The binder covers a mixed surface on aminoacrylate peracid reductase RutC. At one end, a loop offers exposed backbone and acidic side chains, with another acidic loop close by. A helix bearing both charges runs through the middle, and at the far end its leucines join one from near the N-terminus to form a nonpolar patch.

The target sequence is: MSVQRQLTNERMSQIVTHNGTVYLAGQVGDDMNAGIEQQTRETLANIERLLDLAGTDKHNLLSVTIYLKDIDAHFEGMNAVWDKWLPKGVAPARATVESKLCEPEILVELSVVAALP

The starting binder, a 69-residue miniprotein, is: SREARERYRRYILRRRRMYQDMLARLEREAPSEEDGDTYETWSREFTEFAADVNGAIAYAERMLAEVEQ

In silico complex, binder last:
Amino acid sequence: MSVQRQLTNERMSQIVTHNGTVYLAGQVGDDMNAGIEQQTRETLANIERLLDLAGTDKHNLLSVTIYLKDIDAHFEGMNAVWDKWLPKGVAPARATVESKLCEPEILVELSVVAALP
Amino acid sequence: SREARERYRRYILRRRRMYQDMLARLEREAPSEEDGDTYETWSREFTEFAADVNGAIAYAERMLAEVEQ
Repeated sequence: MSVQRQLTNERMSQIVTHNGTVYLAGQVGDDMNAGIEQQTRETLANIERLLDLAGTDKHNLLSVTIYLKDIDAHFEGMNAVWDKWLPKGVAPARATVESKLCEPEILVELSVVAALP
Repeated sequence: SREARERYRRYILRRRRMYQDMLARLEREAPSEEDGDTYETWSREFTEFAADVNGAIAYAERMLAEVEQ
């Protein structure tokens, strides 16, 4: 099966699909000056948009890596949003780690892999 | 700072462009109105998706206006 790429520029594709698997570019929020809950909500909303464009949805998550700028400060706030957002019975393989992110104001980034239905 | 403000402006512009590109892609792939049920399904889904994405674009535009202050 060929690789399909969507929303591609010189550096990256937002969506890559191959062999029934969807890979999203790392996703961040819209307002990087917002607090952790808003940045998480915005990030998840964009993930839903990209999954929809790819032909899948959040019931089909396989793997999610969550990068937090300050895990001690933001783990609870991120999870409060995540727990409300995730449908029952379909939790992905998930890791949460601390990392410096590409802008100092960004508190959270998600790397998502999903299956096509 | 001035550097932080400029980083923020560039970030907002990048987000807005991403959303604009999403809408443009879907509009380019619209089925013919003569395709009946296929067009009706697409139109309903596009309307919902576009409302959501246009909200994100409007938010980005408000942030840009504030940065210009």

All structures and binding effects described here come from a structure prediction model, and none has been measured at the bench.

The binder's first helix supplies most of the starting interface. Its Tyr8, Tyr11 and Arg15 meet the target loop from Val28 to Asn33, its Tyr19 spans the gap between that loop and the target helix, and its Met22 and Leu26 rest on the leucine patch. The second helix adds contacts from Phe49, Asp52, Tyr59 and Met63. Each design below is built from, and compared with, the parent, meaning the best design up to that point.

Tyr19Phe is predicted to impair binding severely. In the parent, this tyrosine hydrogen bonds to target Asp30 and Arg49 and lies against Asn46. Phenylalanine lacks the hydroxyl, loses those bonds and only grazes the same residues, while binder Met22 and Phe49 come away from target Leu53. A ring alone appears to be insufficient in such polar surroundings.

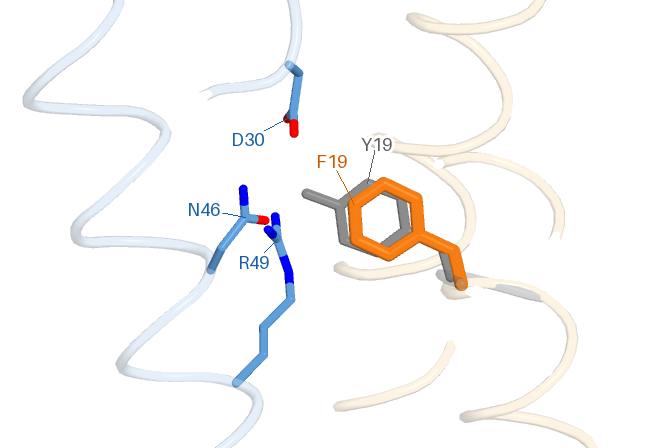
Tyr19Phe, with the old side chain in gray, the new one in orange, and target Asp30, Asn46 and Arg49 in blue. Only one of the repeated predictions is pictured each time, with dashes for its possible hydrogen bonds; a bond that most other predictions lack is treated as absent in the text.

Tyr19Gln is also strongly disfavored by the calculation. The model cannot place this variant reliably, so there are no new contacts to inspect. Glutamine can form hydrogen bonds, but it is shorter and more flexible than tyrosine, which suggests that the site needs a polar group held out on a rigid ring.

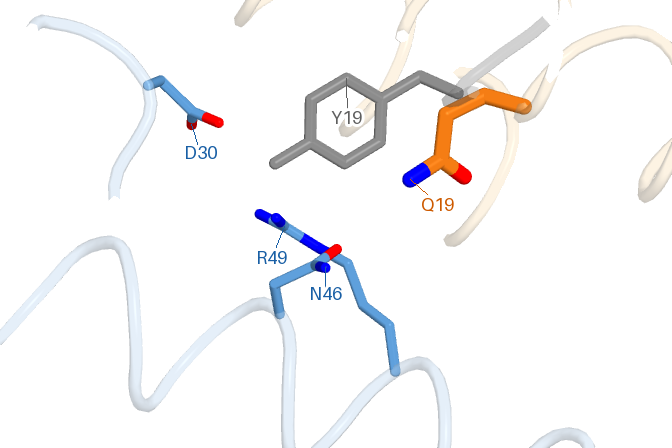
Tyr19Gln laid onto the parent's pose, beside target Asp30, Asn46 and Arg49.

Ala60Leu, on the second helix, leaves predicted binding essentially unchanged. Alanine has no consistent contact with the target, and leucine merely brushes target Asp30, a charged residue with little to offer a nonpolar side chain. The starting design remains the parent.

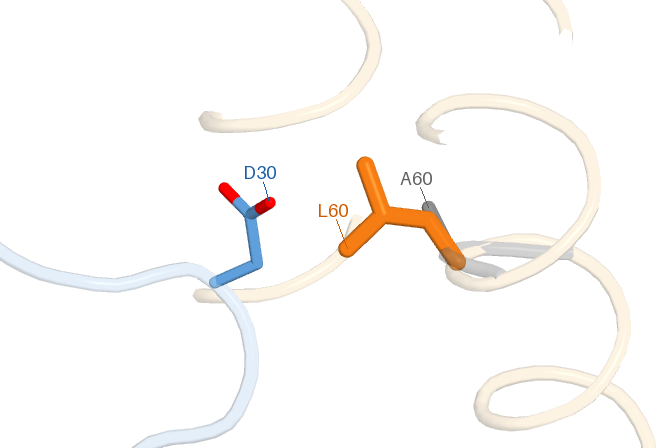
Ala60Leu with target Asp30.

Met22Glu is predicted to destabilize the complex greatly. The methionine nestles among target Leu7, Leu50, Leu53 and Arg49, whereas the glutamate variant has no dependable placement. Pushing a carboxylate this far toward the leucines may be costly, although without a pose that is only an inference.

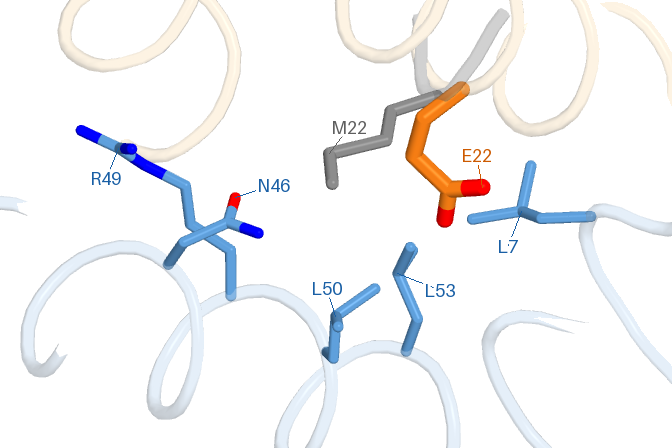
Met22Glu superimposed on the parent's pose, with target Leu7, Asn46, Arg49, Leu50 and Leu53.

Phe46Ala is favored by the calculation, and this design becomes the parent. Neither residue at this second-helix position touches the target consistently, so direct contacts do not explain the gain. Removing a bulky ring might change how the binder's helices settle against each other.

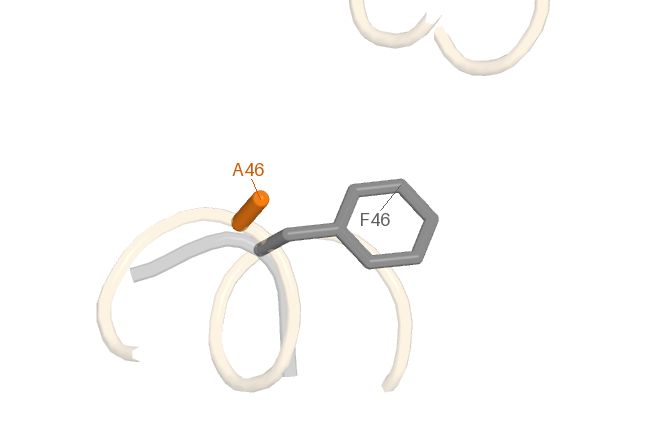
Phe46Ala, with no target residue near enough to be drawn.

Asp21Arg is computed to be highly unfavorable. The aspartate, on the first helix, only skims target Leu7, and with arginine the model finds no convincing arrangement of the complex. So small a contact does not account for the loss, though reversing a charge on an already arginine-rich helix could disturb the binder itself.

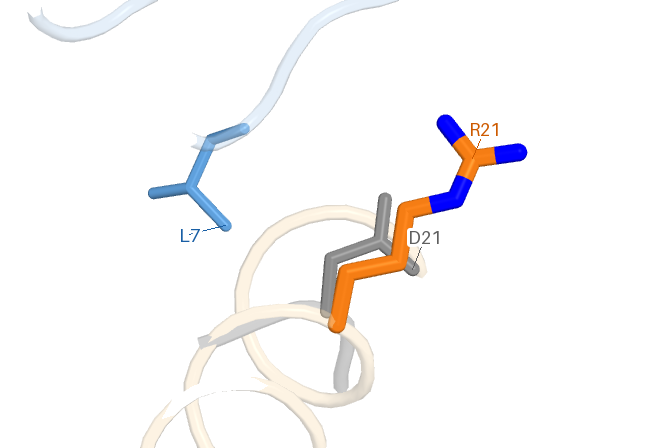
Asp21Arg laid onto the parent's pose, near target Leu7.

The calculation strongly disfavors Val53Ala. This second-helix valine makes glancing contact with target Arg49, and alanine has no steady partner. Farther away, binder Arg15 stops packing against target Val28, and binder Tyr59 loses its hydrogen bond to target Gln38. The valine may therefore be a support that holds other interface residues in place.

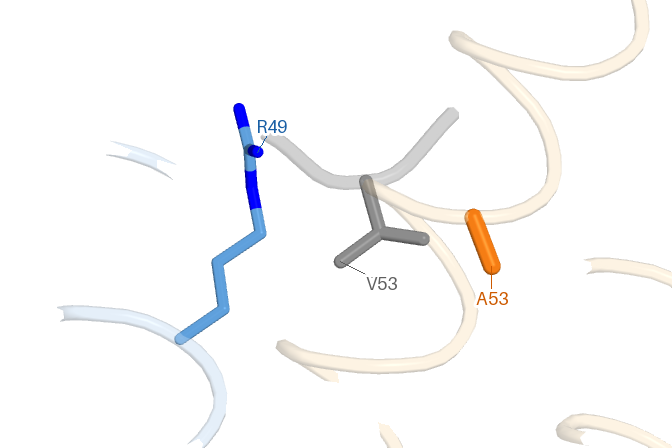
Binder Val53Ala with target Arg49.

Met18Gln is predicted to impair binding markedly. In the current parent, this first-helix methionine rests against target Asn46. Glutamine is similar in length but does not maintain that contact, and binder Arg15 again loses its packing with target Val28. A flexible nonpolar chain seems to fill this space better than an amide does.

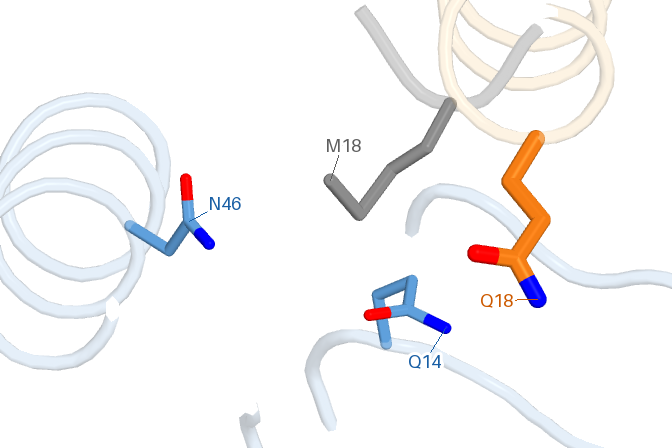
Met18Gln with target Gln14 and Asn46.

Arg15Val is computed to be very unfavorable. The arginine hydrogen bonds to the backbone of target Val28 and Gly29, lies against Val28 and forms a salt bridge with Asp30. Valine's short, uncharged side chain can supply none of those polar interactions, which probably explains why the variant has no well-defined pose.

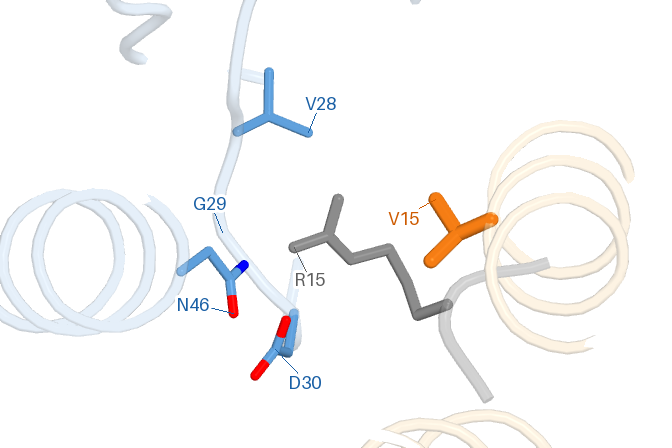
Arg15Val with target Val28, Gly29, Asp30 and Asn46.

Arg15Lys, too, is predicted to destabilize the complex substantially. Lysine keeps the salt bridge to target Asp30 and the bond to the Gly29 backbone, but gives up both the hydrogen bond and the packing at Val28. Charge appears to be only part of the job: arginine's broad, flat guanidinium can span acceptors that lysine's compact amine cannot.

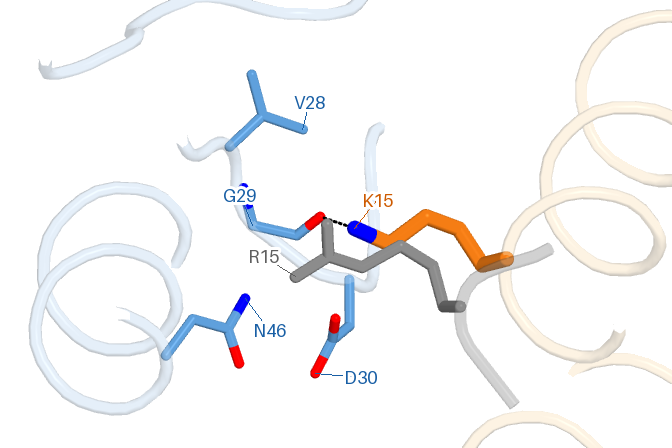
Arg15Lys with target Val28, Gly29, Asp30 and Asn46.

Tyr19Trp + Arg25Gly + Phe49Arg is heavily disfavored by the calculation. Tryptophan touches target Asn46 and Arg49 but lacks the tyrosine's hydrogen bonds. Glycine, a poor helix former, drops the contacts with target Gln6 and Leu7. The new arginine forms a salt bridge with target Asp52 but abandons the phenylalanine's packing against target Arg49 and Leu53. Any of these could contribute to the loss.

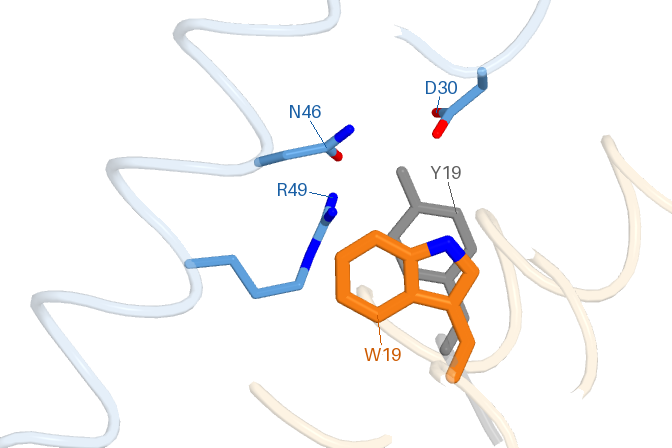
Tyr19Trp with target Asp30, Asn46 and Arg49.

Arg25Ala is predicted to improve binding and is carried forward alongside Phe46Ala. The arginine's hydrogen bond to target Gln6 disappears, but alanine still touches target Leu7, and binder Arg28 gains a hydrogen bond to the backbone of target Thr8. A small, helix-friendly residue may let this end of the first helix sit more comfortably against the target.

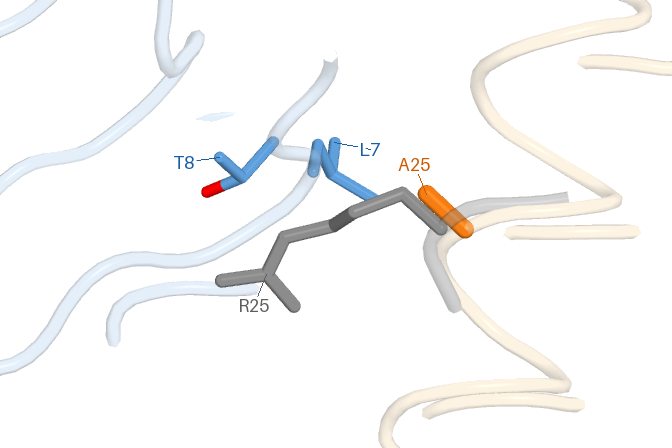
Arg25Ala, with the previous binder laid onto the new pose, beside target Leu7 and Thr8.

Phe49Tyr is computed to be strongly unfavorable. Either ring sits against target Leu7, Arg49, Leu50 and Leu53, so the partners alone do not explain the difference. One plausible cost is burying a hydroxyl among leucines with no hydrogen bond in return. Binder Arg15 also moves its backbone bond from target Val28 to Gly29, hinting at a shift across the interface.

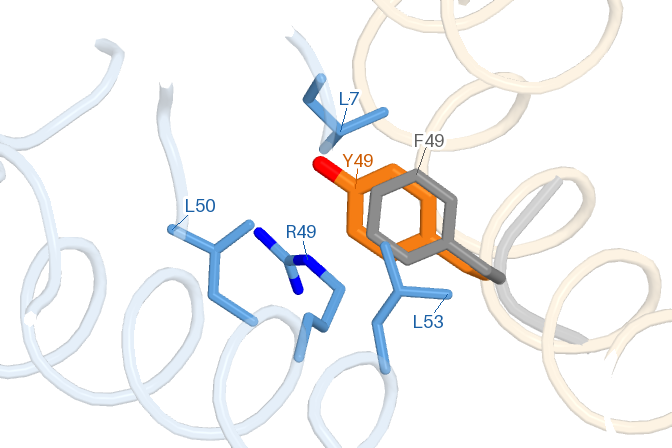
Binder Phe49Tyr with target Leu7, Arg49, Leu50 and Leu53.

With Arg15His, predicted binding is greatly impaired. Histidine hydrogen bonds to target Asp30 and the Gly29 backbone, in place of arginine's salt bridge and its bond to the Val28 backbone. Binder Tyr59 also loses its hydrogen bonds to target Gln38 and Glu42. Histidine, shorter and mostly neutral, seems unable to anchor the loop in the same way.

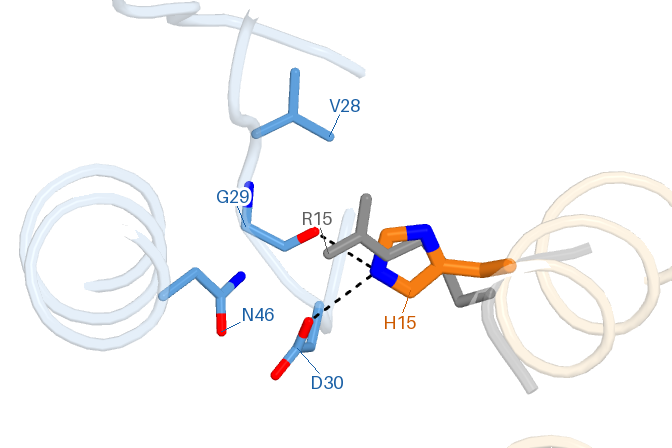
Arg15His with target Val28, Gly29, Asp30 and Asn46.

Met22Asp + Leu26Val + Asp52Ser is computed to be roughly neutral and is not kept. In this parent, Met22 lies against target Leu7 and Gln14, and aspartate retains the Leu7 contact. Valine loosens the leucine's packing with target Leu53, while serine adds a hydrogen bond to target Arg49. Gains and losses may cancel. The contrast with Met22Glu shows that an acid at position 22 is not always costly in the model, though side-chain length, the parent and the accompanying substitutions all differ.

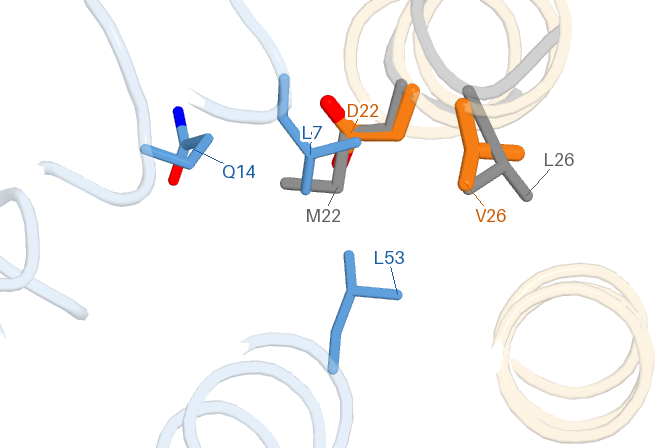
Met22Asp and Leu26Val with target Leu7, Gln14 and Leu53.

Tyr19Lys + Leu26Val + Thr38Ala is predicted to destabilize the complex severely. The parent's tyrosine hydrogen bonds to target Asp30 and Asn46. Lysine engages both, forming a salt bridge with Asp30, but it lacks the ring and brings a positive charge close to target Arg49. Valine again makes only faint contact with the leucine patch, and position 38 has no regular target partner in either form. Lysine is a plausible cause, but this design does not isolate it.

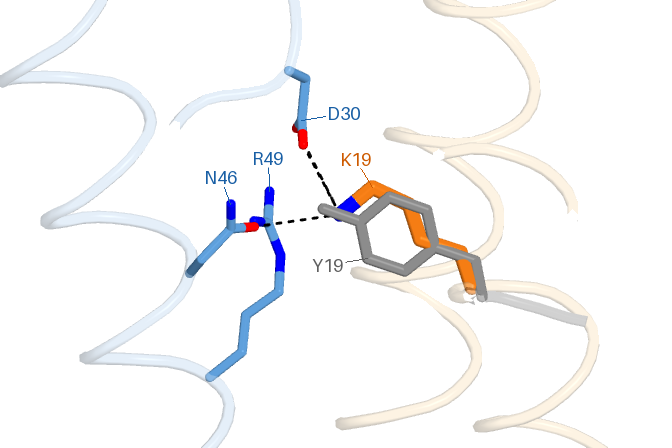
Tyr19Lys with target Asp30, Asn46 and Arg49.

Glu45His + Glu48Arg + Tyr59Arg is predicted to stabilize the complex and becomes the new parent. All three substitutions lie on the second helix. Where Glu45 had no lasting contact, histidine hydrogen bonds to the backbone of target Asp52 and leans on target Leu53. Arg48 replaces a like-charge encounter with target Asp52 by a salt bridge. Arg59 trades the tyrosine's hydrogen bonds to target Gln38 and Glu42, and its packing against Asp30, for a salt bridge with Glu42. Better charge matching along the target helix is a likely explanation, with the credit belonging to the set.

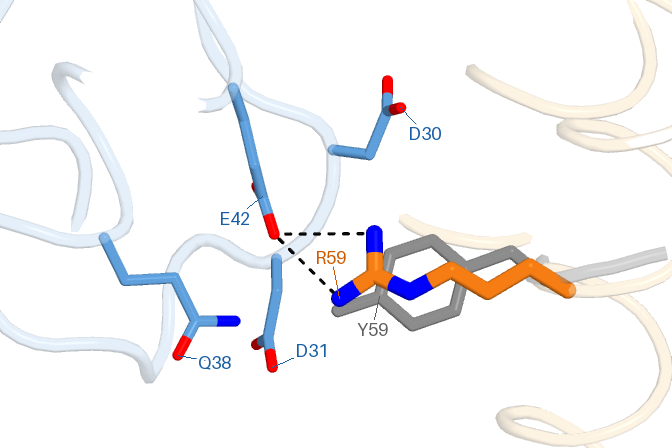
Tyr59Arg with target Asp30, Asp31, Gln38 and Glu42.

Arg15Lys, made on this parent, is disfavored by the calculation, though less sharply than before. Lysine keeps the salt bridge with target Asp30 and bonds to the Gly29 backbone, and binder Arg59 now pairs with Asp30 as well. Arginine's hydrogen bond and packing at target Val28 are lost once more, supporting the idea that its shape matters along with its charge.

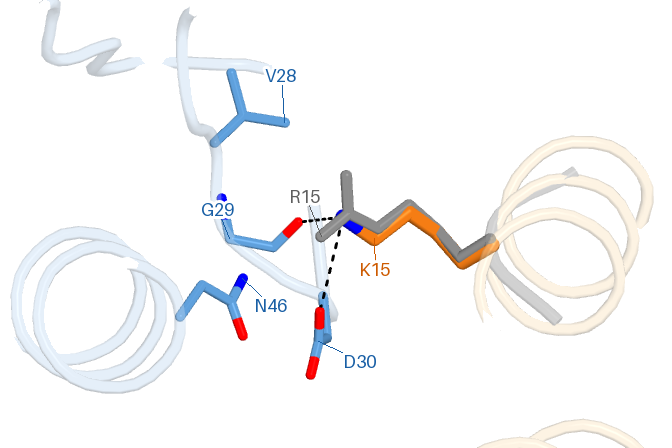
Arg15Lys in this parent, with target Val28, Gly29, Asp30 and Asn46.

Arg48Asn + Val53Trp + Met63Lys is computed to be highly unfavorable. Asparagine gives up the salt bridge to target Asp52, while lysine turns the methionine's packing against target Asp31 into a new one. Tryptophan, replacing a valine that just reached target Arg49, presses on target Leu7, and binder Leu26 loses touch with target Leu7 and Leu53. The large ring may crowd the leucine patch, although the effects of the three substitutions cannot be separated.

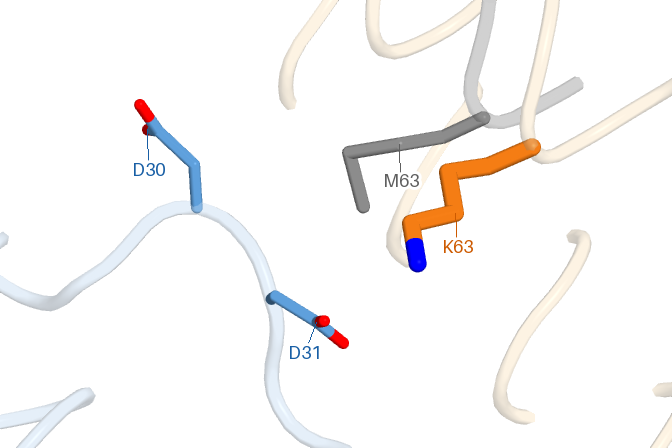
Met63Lys with target Asp30 and Asp31.

The best design overall therefore carries Arg25Ala + Glu45His + Phe46Ala + Glu48Arg + Tyr59Arg, and the calculation favors it over the start by a wide margin, with a confidently predicted interface.

Its sequence is: SREARERYRRYILRRRRMYQDMLAALEREAPSEEDGDTYETWSRHATRFAADVNGAIARAERMLAEVEQ

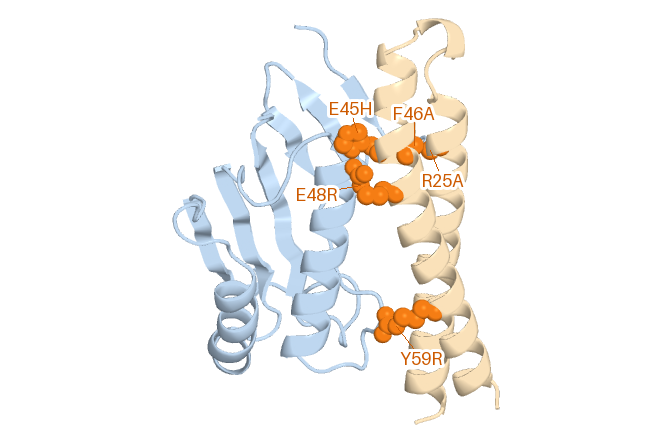
The whole final complex, with the target in pale blue, the binder in pale orange and the side chains that differ from the start as orange spheres.

For this target, the predictions favor a binder with precise polar anchors at the acidic loop. Position 15 calls for arginine, which reaches both the backbone of target Val28 and the Asp30 carboxylate, whereas lysine, histidine and valine all fall short. Position 19 calls for tyrosine, which combines ring packing with hydrogen bonds to target Asp30 and the adjoining helix. Binder Arg7, Tyr8 and Tyr11 also contact the loops in the model, but no substitution tests their importance.

At the leucine patch, the predictions favor phenylalanine over tyrosine at binder position 49 and alanine over arginine at 25, with Met22 and Leu26 adding packing that seems more negotiable. Along the target helix, they favor His45, Arg48 and Arg59 as a group, with the arginines facing target Asp52 and Glu42. Positions with little or no contact matter too, since the model prefers binder Met18, Asp21, Val53 and Ala46 to the alternatives tried. The changes to avoid are removing the hydroxyl at 19, adding one at 49, placing glutamate alone at 22, and assuming that any positive charge can stand in for arginine at 15.